The target was a thioesterase family protein from Alphaproteobacteria.

Target sequence: MNPIIRFVITLVSASLASRVGVDDVTRTRMRVLPNDLDLNLHMTNARYLAIFDIAGMEFMIRAGLGRLMVGRGLRPLIGGRMIRHRFGVRPFERFTVSTRVLCWDDKWFYLDQRMETGRGVAAVVLTKGLVRDAGRAQTVRPDELLRSIGAAREAPSITPEIARWLAAEQMLRVQDDC

Starting minibinder sequence: SRRARRLADEIISLLLYFLQFFLRQQGASESVLDGVADAFIDHRRRSGLTGGIESSPKALFKTNEEQRREIEED

Here is the predicted structure of the unmutated complex.
Amino acid sequence: MNPIIRFVITLVSASLASRVGVDDVTRTRMRVLPNDLDLNLHMTNARYLAIFDIAGMEFMIRAGLGRLMVGRGLRPLIGGRMIRHRFGVRPFERFTVSTRVLCWDDKWFYLDQRMETGRGVAAVVLTKGLVRDAGRAQTVRPDELLRSIGAAREAPSITPEIARWLAAEQMLRVQDDC
Amino acid sequence: SRRARRLADEIISLLLYFLQFFLRQQGASESVLDGVADAFIDHRRRSGLTGGIESSPKALFKTNEEQRREIEED
């Protein structure tokens, strides 16, 4: 229940906010609510990810991707995440989720999201996501997607943290036997 | 006004479209996800916002198994 209300408020607000470019950072302001915490006053891992998802949707909407996705039947898909927890949040604490695109390749966008509090950064998430064209049953290349919203530019170099994350994922690759 | 109504309809479209994505990430069942997809399609039809996705509306909302396959695709 509570995540749905936060979802609605954030997306309505994002729909009315100024547009951002692919190089910009969105800052989604939120507050720790009692429903975000378990009986030990700890926020669960699932709740952190829900909060980061809502903030990521603000970025997509403000970047102009929301209208494009609805208009062309494009779907965001998350292919993987890495979360680093630094310290727990407190009841009613105000925080801001920053969202930025670090880089992209020929398939994936790589995002950095941070839960920022007055006491420092409580958590950091690296996310890899792609955009699927449901009507054509194919993945939309990041450069094509950015061109479609008037934000075409050369991709930044893959950052060291993403490069190392991808190398680790390759080691976890599972091959099916026949 | 007509502009305010049109804006509200577009915002509701965004909400329903992204709600399906959000609930999938939260582990919602296929029946819940199908219900949200149906609500999106119904809203678009009732509002006259039929551009972009009319030819195969159900193809827009893949099952969890199909999504998993697309993510693993190289």

All structures and outcomes described here were computed, and none was measured experimentally.

The first variant combined Gln26Met and Gly52Ala in the binder. Gln26, on helix 1, had packed against target Ala50, while Gly52, in a loop, had grazed target residues Gly71 to Gly73. Predicted affinity worsened. Met26 found no steady partner, Ala52 only brushed Gly71, and binder Phe21 lost target Met57 and Ile78. Either replacement could have disturbed the fit.

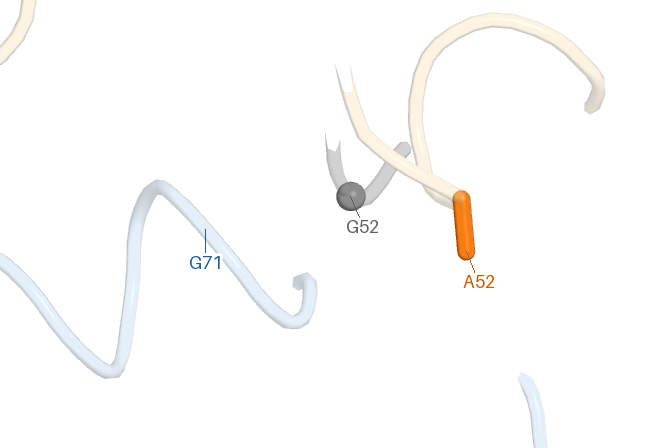
Gly52Ala beside target Gly71, with the old side chain in gray, the new one in orange and target residues in blue. In every panel, a dashed line is a polar contact in that particular model; the text counts only contacts that most of the models share.

The starting design next received Leu15Arg and Glu73Asp. Leu15, on helix 1, had lain against target Leu11 and Val12, whereas the loop residue Glu73 had no steady contact. Once these replacements were made, the modelled interaction was severely undermined. The binder could no longer be placed with confidence. Forcing a charge against two aliphatic side chains was the likelier cause, although it was not tested alone.

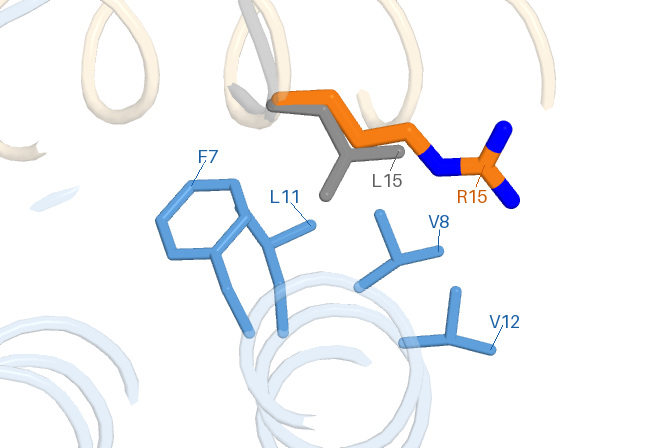
Leu15Arg with target Phe7, Val8, Leu11 and Val12.

Ser31Ala on helix 2 and Ser56His on helix 3 replaced two serines without steady target contacts. Predicted binding was flat. Neither new side chain engaged the target, which probably explained the lack of effect.

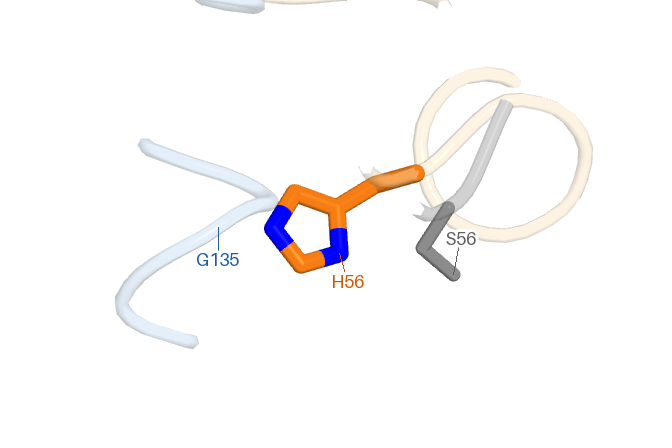
Ser56His near target Gly135.

Leu7Thr, Leu60Val and Phe61Ala were tried together. Leu7 had grazed target Leu16 and Phe61 target Arg75, while Leu60, on helix 3, had packed on target Gly73 and hydrogen-bonded through its backbone to Arg75. The replacements spared predicted affinity. Val60 rested against Arg75, and the other two made no steady contact, suggesting that large hydrophobic groups were dispensable here.

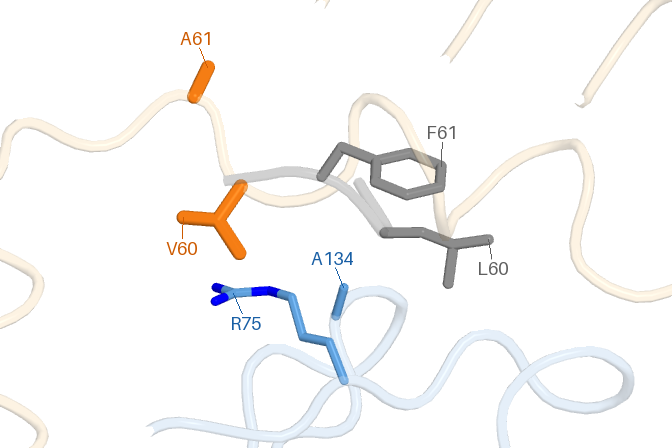
Leu60Val and Phe61Ala near target Arg75 and Ala134, with the old binder laid onto the new pose.

Leu19Ala and Phe22Ala shortened two side chains on helix 1. Leu19 had touched target Phe7, and Phe22 had occupied a pocket lined by target Pro3, Ile4, Phe7, Ala50, Asp53, Ile54 and Met57. In this variant, the modelled interaction was greatly weakened. Ala19 still reached Phe7, but Ala22 only skimmed it, so the vacated, mostly hydrophobic pocket was the probable cause.

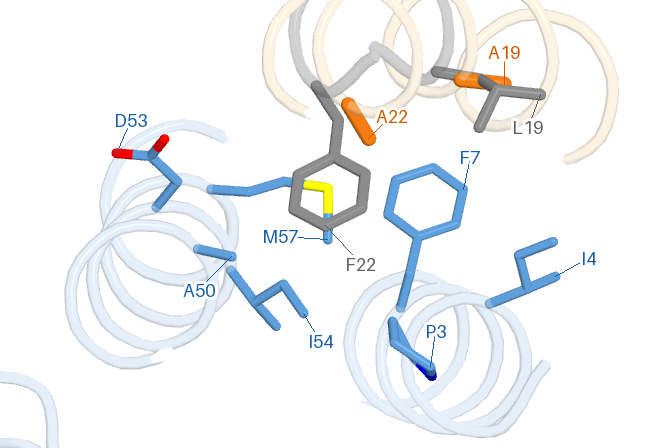
Phe22Ala and Leu19Ala with target Pro3, Ile4, Phe7, Ala50, Asp53, Ile54 and Met57.

Another variant joined Phe22Ile, in the same pocket, to Leu14Lys and Ile71Phe. Leu14, on helix 1, had packed on target Gly66 and Val70, and Ile71, on helix 4, on target Leu77 and Trp108. The binder ended up far weaker in the prediction. On the target, Ile22 retained only Phe7 and Asp53, Lys14 lay against Leu11, Gly66 and Arg67, and Phe71 shifted to Ile78 and Gly79. An underfilled pocket and a positive charge beside arginine were both plausible penalties.

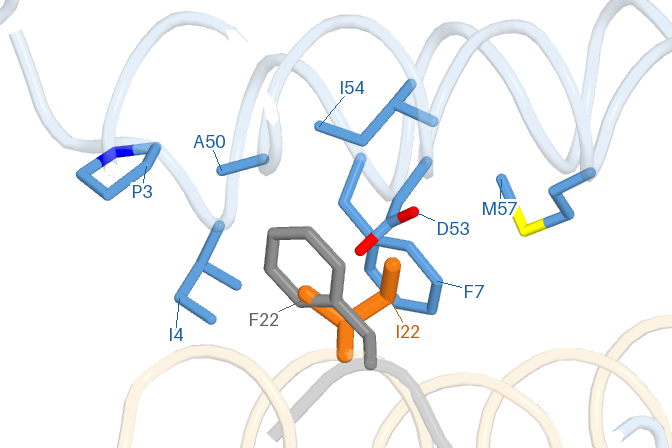
Phe22Ile with target Pro3, Ile4, Phe7, Ala50, Asp53, Ile54 and Met57.

Tyr17Phe was paired with Asp38Arg. Tyr17, on helix 1, had packed on target Met69, Val70 and Leu74 and hydrogen-bonded to the Leu74 backbone; Asp38, on helix 2, had no steady contact. Predicted affinity improved, and this became the best design so far. Phe17 kept Met69 and Val70 and reached target Pro76, while Arg38 stayed unengaged. Binder Phe18 gained target Ile61, and binder Glu70 formed a salt bridge with target Arg75. The nonpolar site may have suited a ring without a hydroxyl, although the two replacements were not separated.

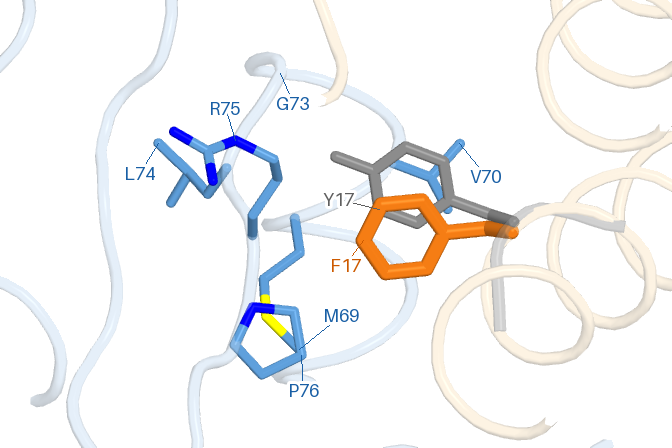
Tyr17Phe with target Met69, Val70 and Gly73 to Pro76.

To this design were added Asp42Glu on helix 2 and Ser56His and Ala59Gly on helix 3. Of the old residues, only Ala59 had approached the target, at Ala134. With these in place, the modelled interaction was strengthened, and all three were carried forward. His56 packed on target Ala134 and Gly135, Gly59 made a backbone hydrogen bond to target Arg75, and binder Ile53 gained one to target Val70; Glu42 had no steady partner. Helix 3 had apparently settled differently. Since Ser56His had appeared earlier without benefit, any contribution from it probably depended on context.

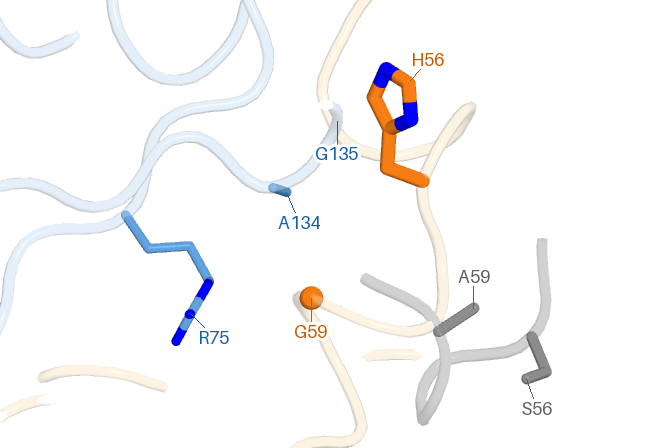
Ser56His and Ala59Gly near target Arg75, Ala134 and Gly135, with the old binder laid onto the new pose.

Glu10Leu, Gln25Met and Gln26Tyr then altered helix 1. Glu10 had formed a salt bridge with target Arg67, Gln25 had packed on target Asp53 and Ile78, and Gln26 on target Ala50. Predicted binding was sharply down. Leu10 touched Arg67 without pairing its charge, Met25 moved to Ala50, and Tyr26 to target Pro3. Binder Leu15, Phe18 and Phe21 each lost a contact, suggesting that greasier flanks had unsettled the central packing.

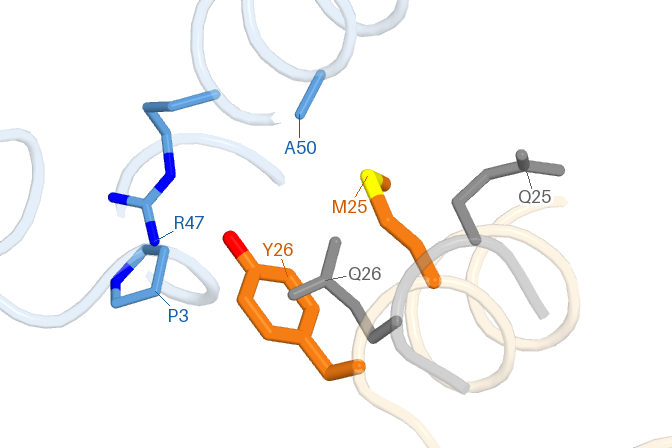
Gln25Met and Gln26Tyr near target Pro3, Arg47 and Ala50, with the old binder laid onto the new pose.

Ile53Leu, Pro57Glu and Gly59Ala all fell on helix 3. Ile53 had bonded to the backbone of target Val70 and packed on target Gly73, Arg75 and Ala134; Gly59 had bonded to Arg75, and Pro57 had no steady contact. The replacements left predicted affinity about the same. Leu53 and Glu57 were unengaged, but Ala59 packed on Arg75 and binder Gly52 gained a backbone bond to target Gly71, so gains may have offset losses.

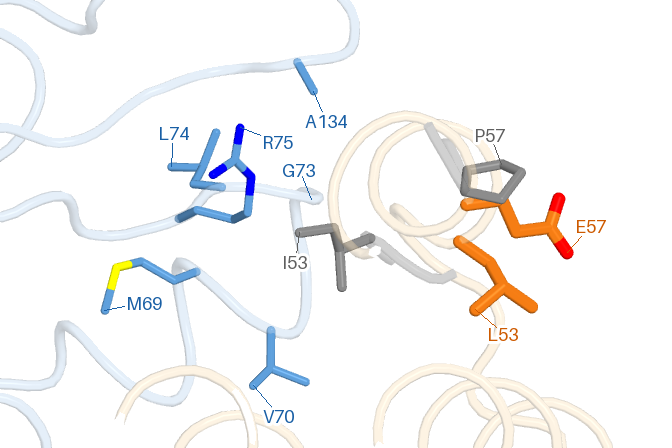
Ile53Leu and Pro57Glu with target Met69, Val70, Gly73, Leu74, Arg75 and Ala134.

Glu70Gly, on helix 4, removed a side chain that had formed salt bridges with target Arg75 and Arg132. In this variant, the modelled interaction was weakened. Gly70 made only a backbone hydrogen bond to target Lys107. Losing both charge pairs was the likely reason, and glycine may also have loosened the helix.

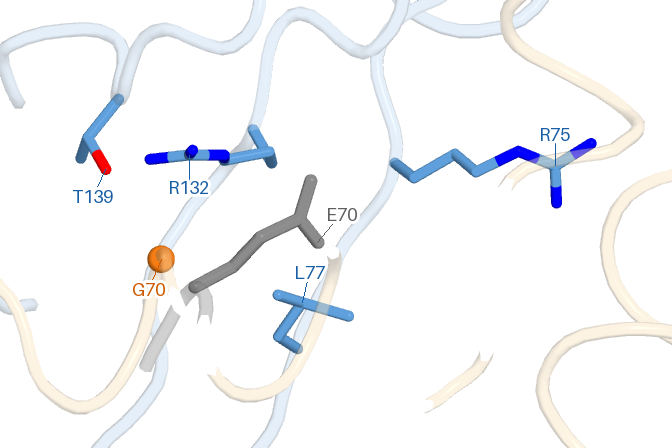
Glu70Gly with target Arg75, Leu77, Arg132 and Thr139.

Phe21Leu replaced a ring on helix 1 that had packed on target Met57, Pro76 and Ile78. The resulting binder was predicted to be weaker. Leu21 reached only Pro76, and binder Phe22, Gln25 and Gln26 also lost contacts. Leucine, though hydrophobic, seemed too small to span the site.

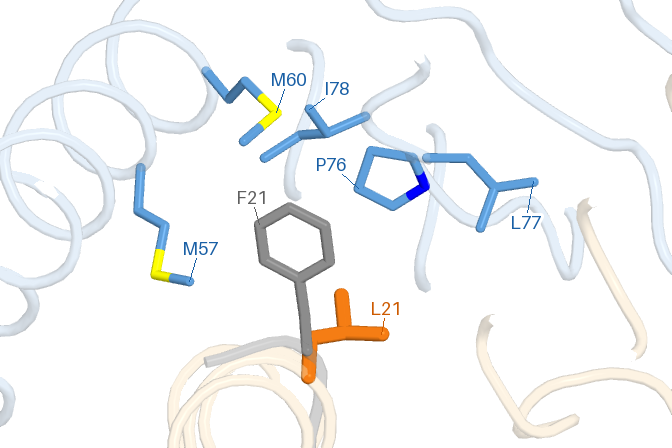
Phe21Leu with target Met57, Met60, Pro76, Leu77 and Ile78.

Leu7Arg and Asp34Arg were introduced on helices 1 and 2, where Leu7 had grazed target Leu16 and Asp34 had no steady contact. Predicted affinity was maintained. Arg7 merely brushed target Ser15 and Arg34 stayed unengaged, so both charges probably remained exposed to water.

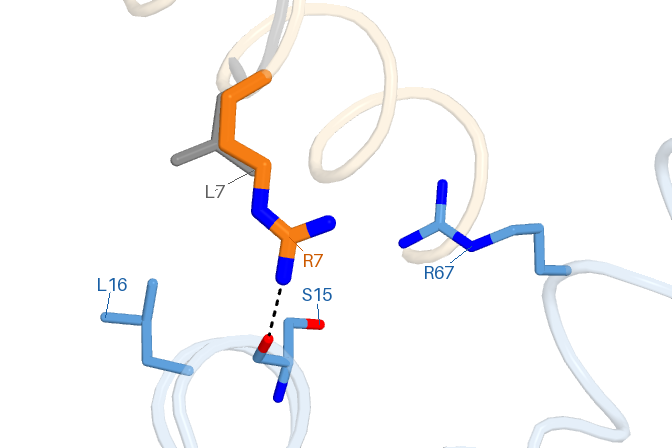
Leu7Arg near target Ser15, Leu16 and Arg67.

Glu10Tyr and Glu72Tyr replaced the salt-bridge partner of target Arg67 and a helix 4 residue that had barely reached target Arg173. Once they were made, the modelled interaction was badly undermined. Tyr10 packed on target Gly66, Arg67 and Val70 and bonded to the Arg67 backbone, while Tyr72 had no steady contact. These additions apparently did not repay the lost charge pair and the contacts shed by binder Leu15, Phe18 and Phe22.

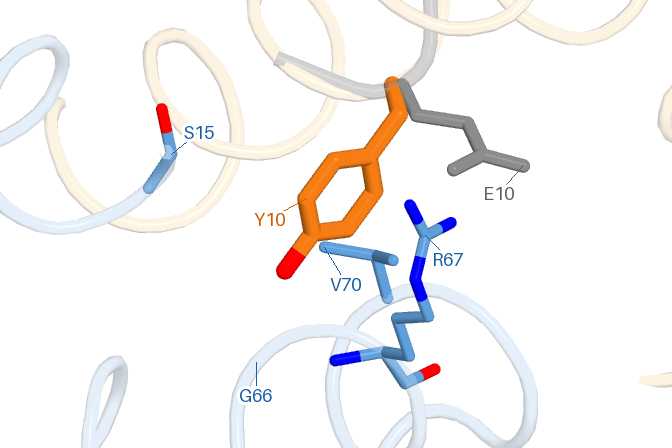
Glu10Tyr with target Ser15, Gly66, Arg67 and Val70.

Gln26His and Gly52Asn changed the residue lying on target Ala50 and the loop glycine skirting target Val70, Gly71 and Gly73. Predicted binding was far down. His26 kept Ala50 and gained a hydrogen bond to target Asp53, and Asn52 grazed Gly71, but binder Ile53 lost its backbone bond to Val70. The loop may have needed glycine's flexibility, though the contacts hardly explained so large a fall.

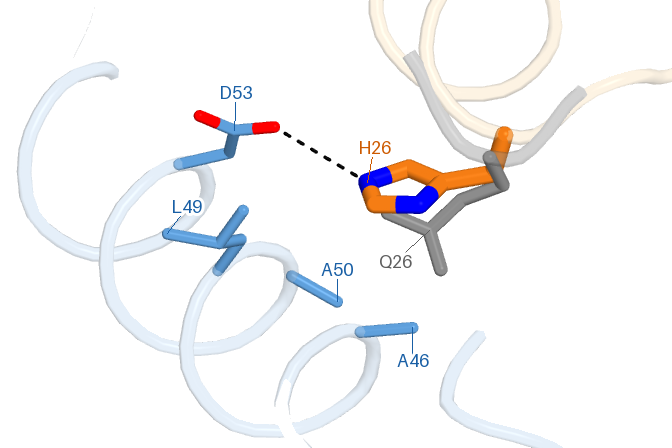
Gln26His with target Ala46, Leu49, Ala50 and Asp53.

Pro57Glu was then tested alone, at a helix 3 position without steady target contact. It boosted predicted affinity and was carried forward. Glu57 did not engage the target either, but binder Phe17 gained target Leu74 and Arg75, and binder Arg44 gained target Val70, while binder Ile53 lost contacts. The effect was presumably indirect, perhaps because removing proline let the helix rearrange. Its two earlier companions may have masked the benefit.

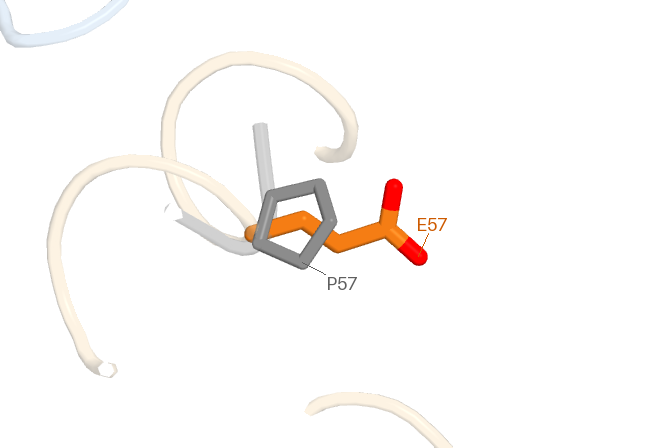
Pro57Glu, with no target residue close enough to be drawn.

Leu14Glu, His56Lys and Glu72Asn were made on that background. Leu14 had packed on target Ile61 and Gly66, and Glu72 had grazed target Lys107. His56 had come to pack on target Val70 and Gly73, bonding to the backbone of target Met69 and Val70. In this variant, the modelled interaction was weakened. Glu14 kept the packing and added a bond to the target's Arg67 backbone, Lys56 touched only target Gly71, and Asn72 was unengaged. Partial burial of a charge and loss of the histidine's hydrogen bonds could each have contributed.

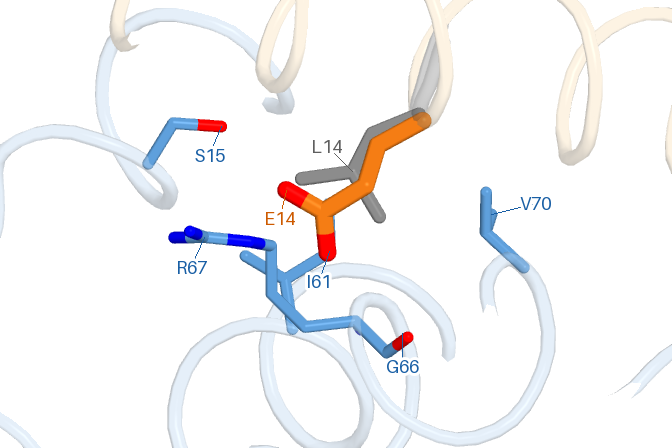
Leu14Glu with target Ser15, Ile61, Gly66, Arg67 and Val70.

The best design overall carried Tyr17Phe, Asp38Arg, Asp42Glu, Ser56His, Pro57Glu and Ala59Gly. It was predicted to bind far better than the starting design, with a confidently modelled interface.

Final sequence: SRRARRLADEIISLLLFFLQFFLRQQGASESVLDGVARAFIEHRRRSGLTGGIESHEKGLFKTNEEQRREIEED

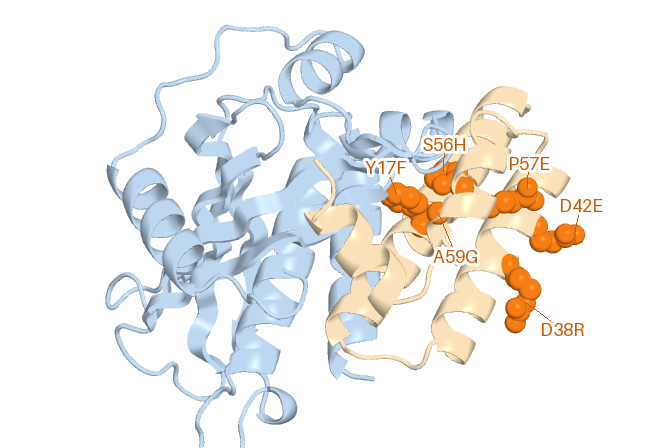
The final complex, with the target in pale blue, the binder in pale orange and side chains differing from the start as orange spheres.

Overall, the predictions favored a large hydrophobic face on binder helix 1. Phe22 filled the pocket around target Phe7, Ile54 and Met57, Phe21 spanned target Met57, Pro76 and Ile78, and Phe17 covered target Met69, Val70 and Pro76. Phe18, never replaced, lay centrally against target Phe7, Leu11, Met57 and Met60, with Leu14 and Leu15 extending the nonpolar surface. Around this core, the predictions favored polar partners: an acid at binder position 70 for target Arg75 and Arg132, supported at Arg132 by binder Glu73 and Asp74, and hydrogen bonds from binder Gly52, Ser55 and His56 to the target backbone between Met69 and Gly73. Glutamate was preferred to proline at binder position 57, while position 7 tolerated varied side chains.

The predictions argued against shrinking the binder's rings at positions 21 and 22 or removing the acid at 70. Variants that put a charge at 14 or 15, or replaced Glu10, Gln26 or Gly52, also fared worse, although those changes were only ever tested alongside others.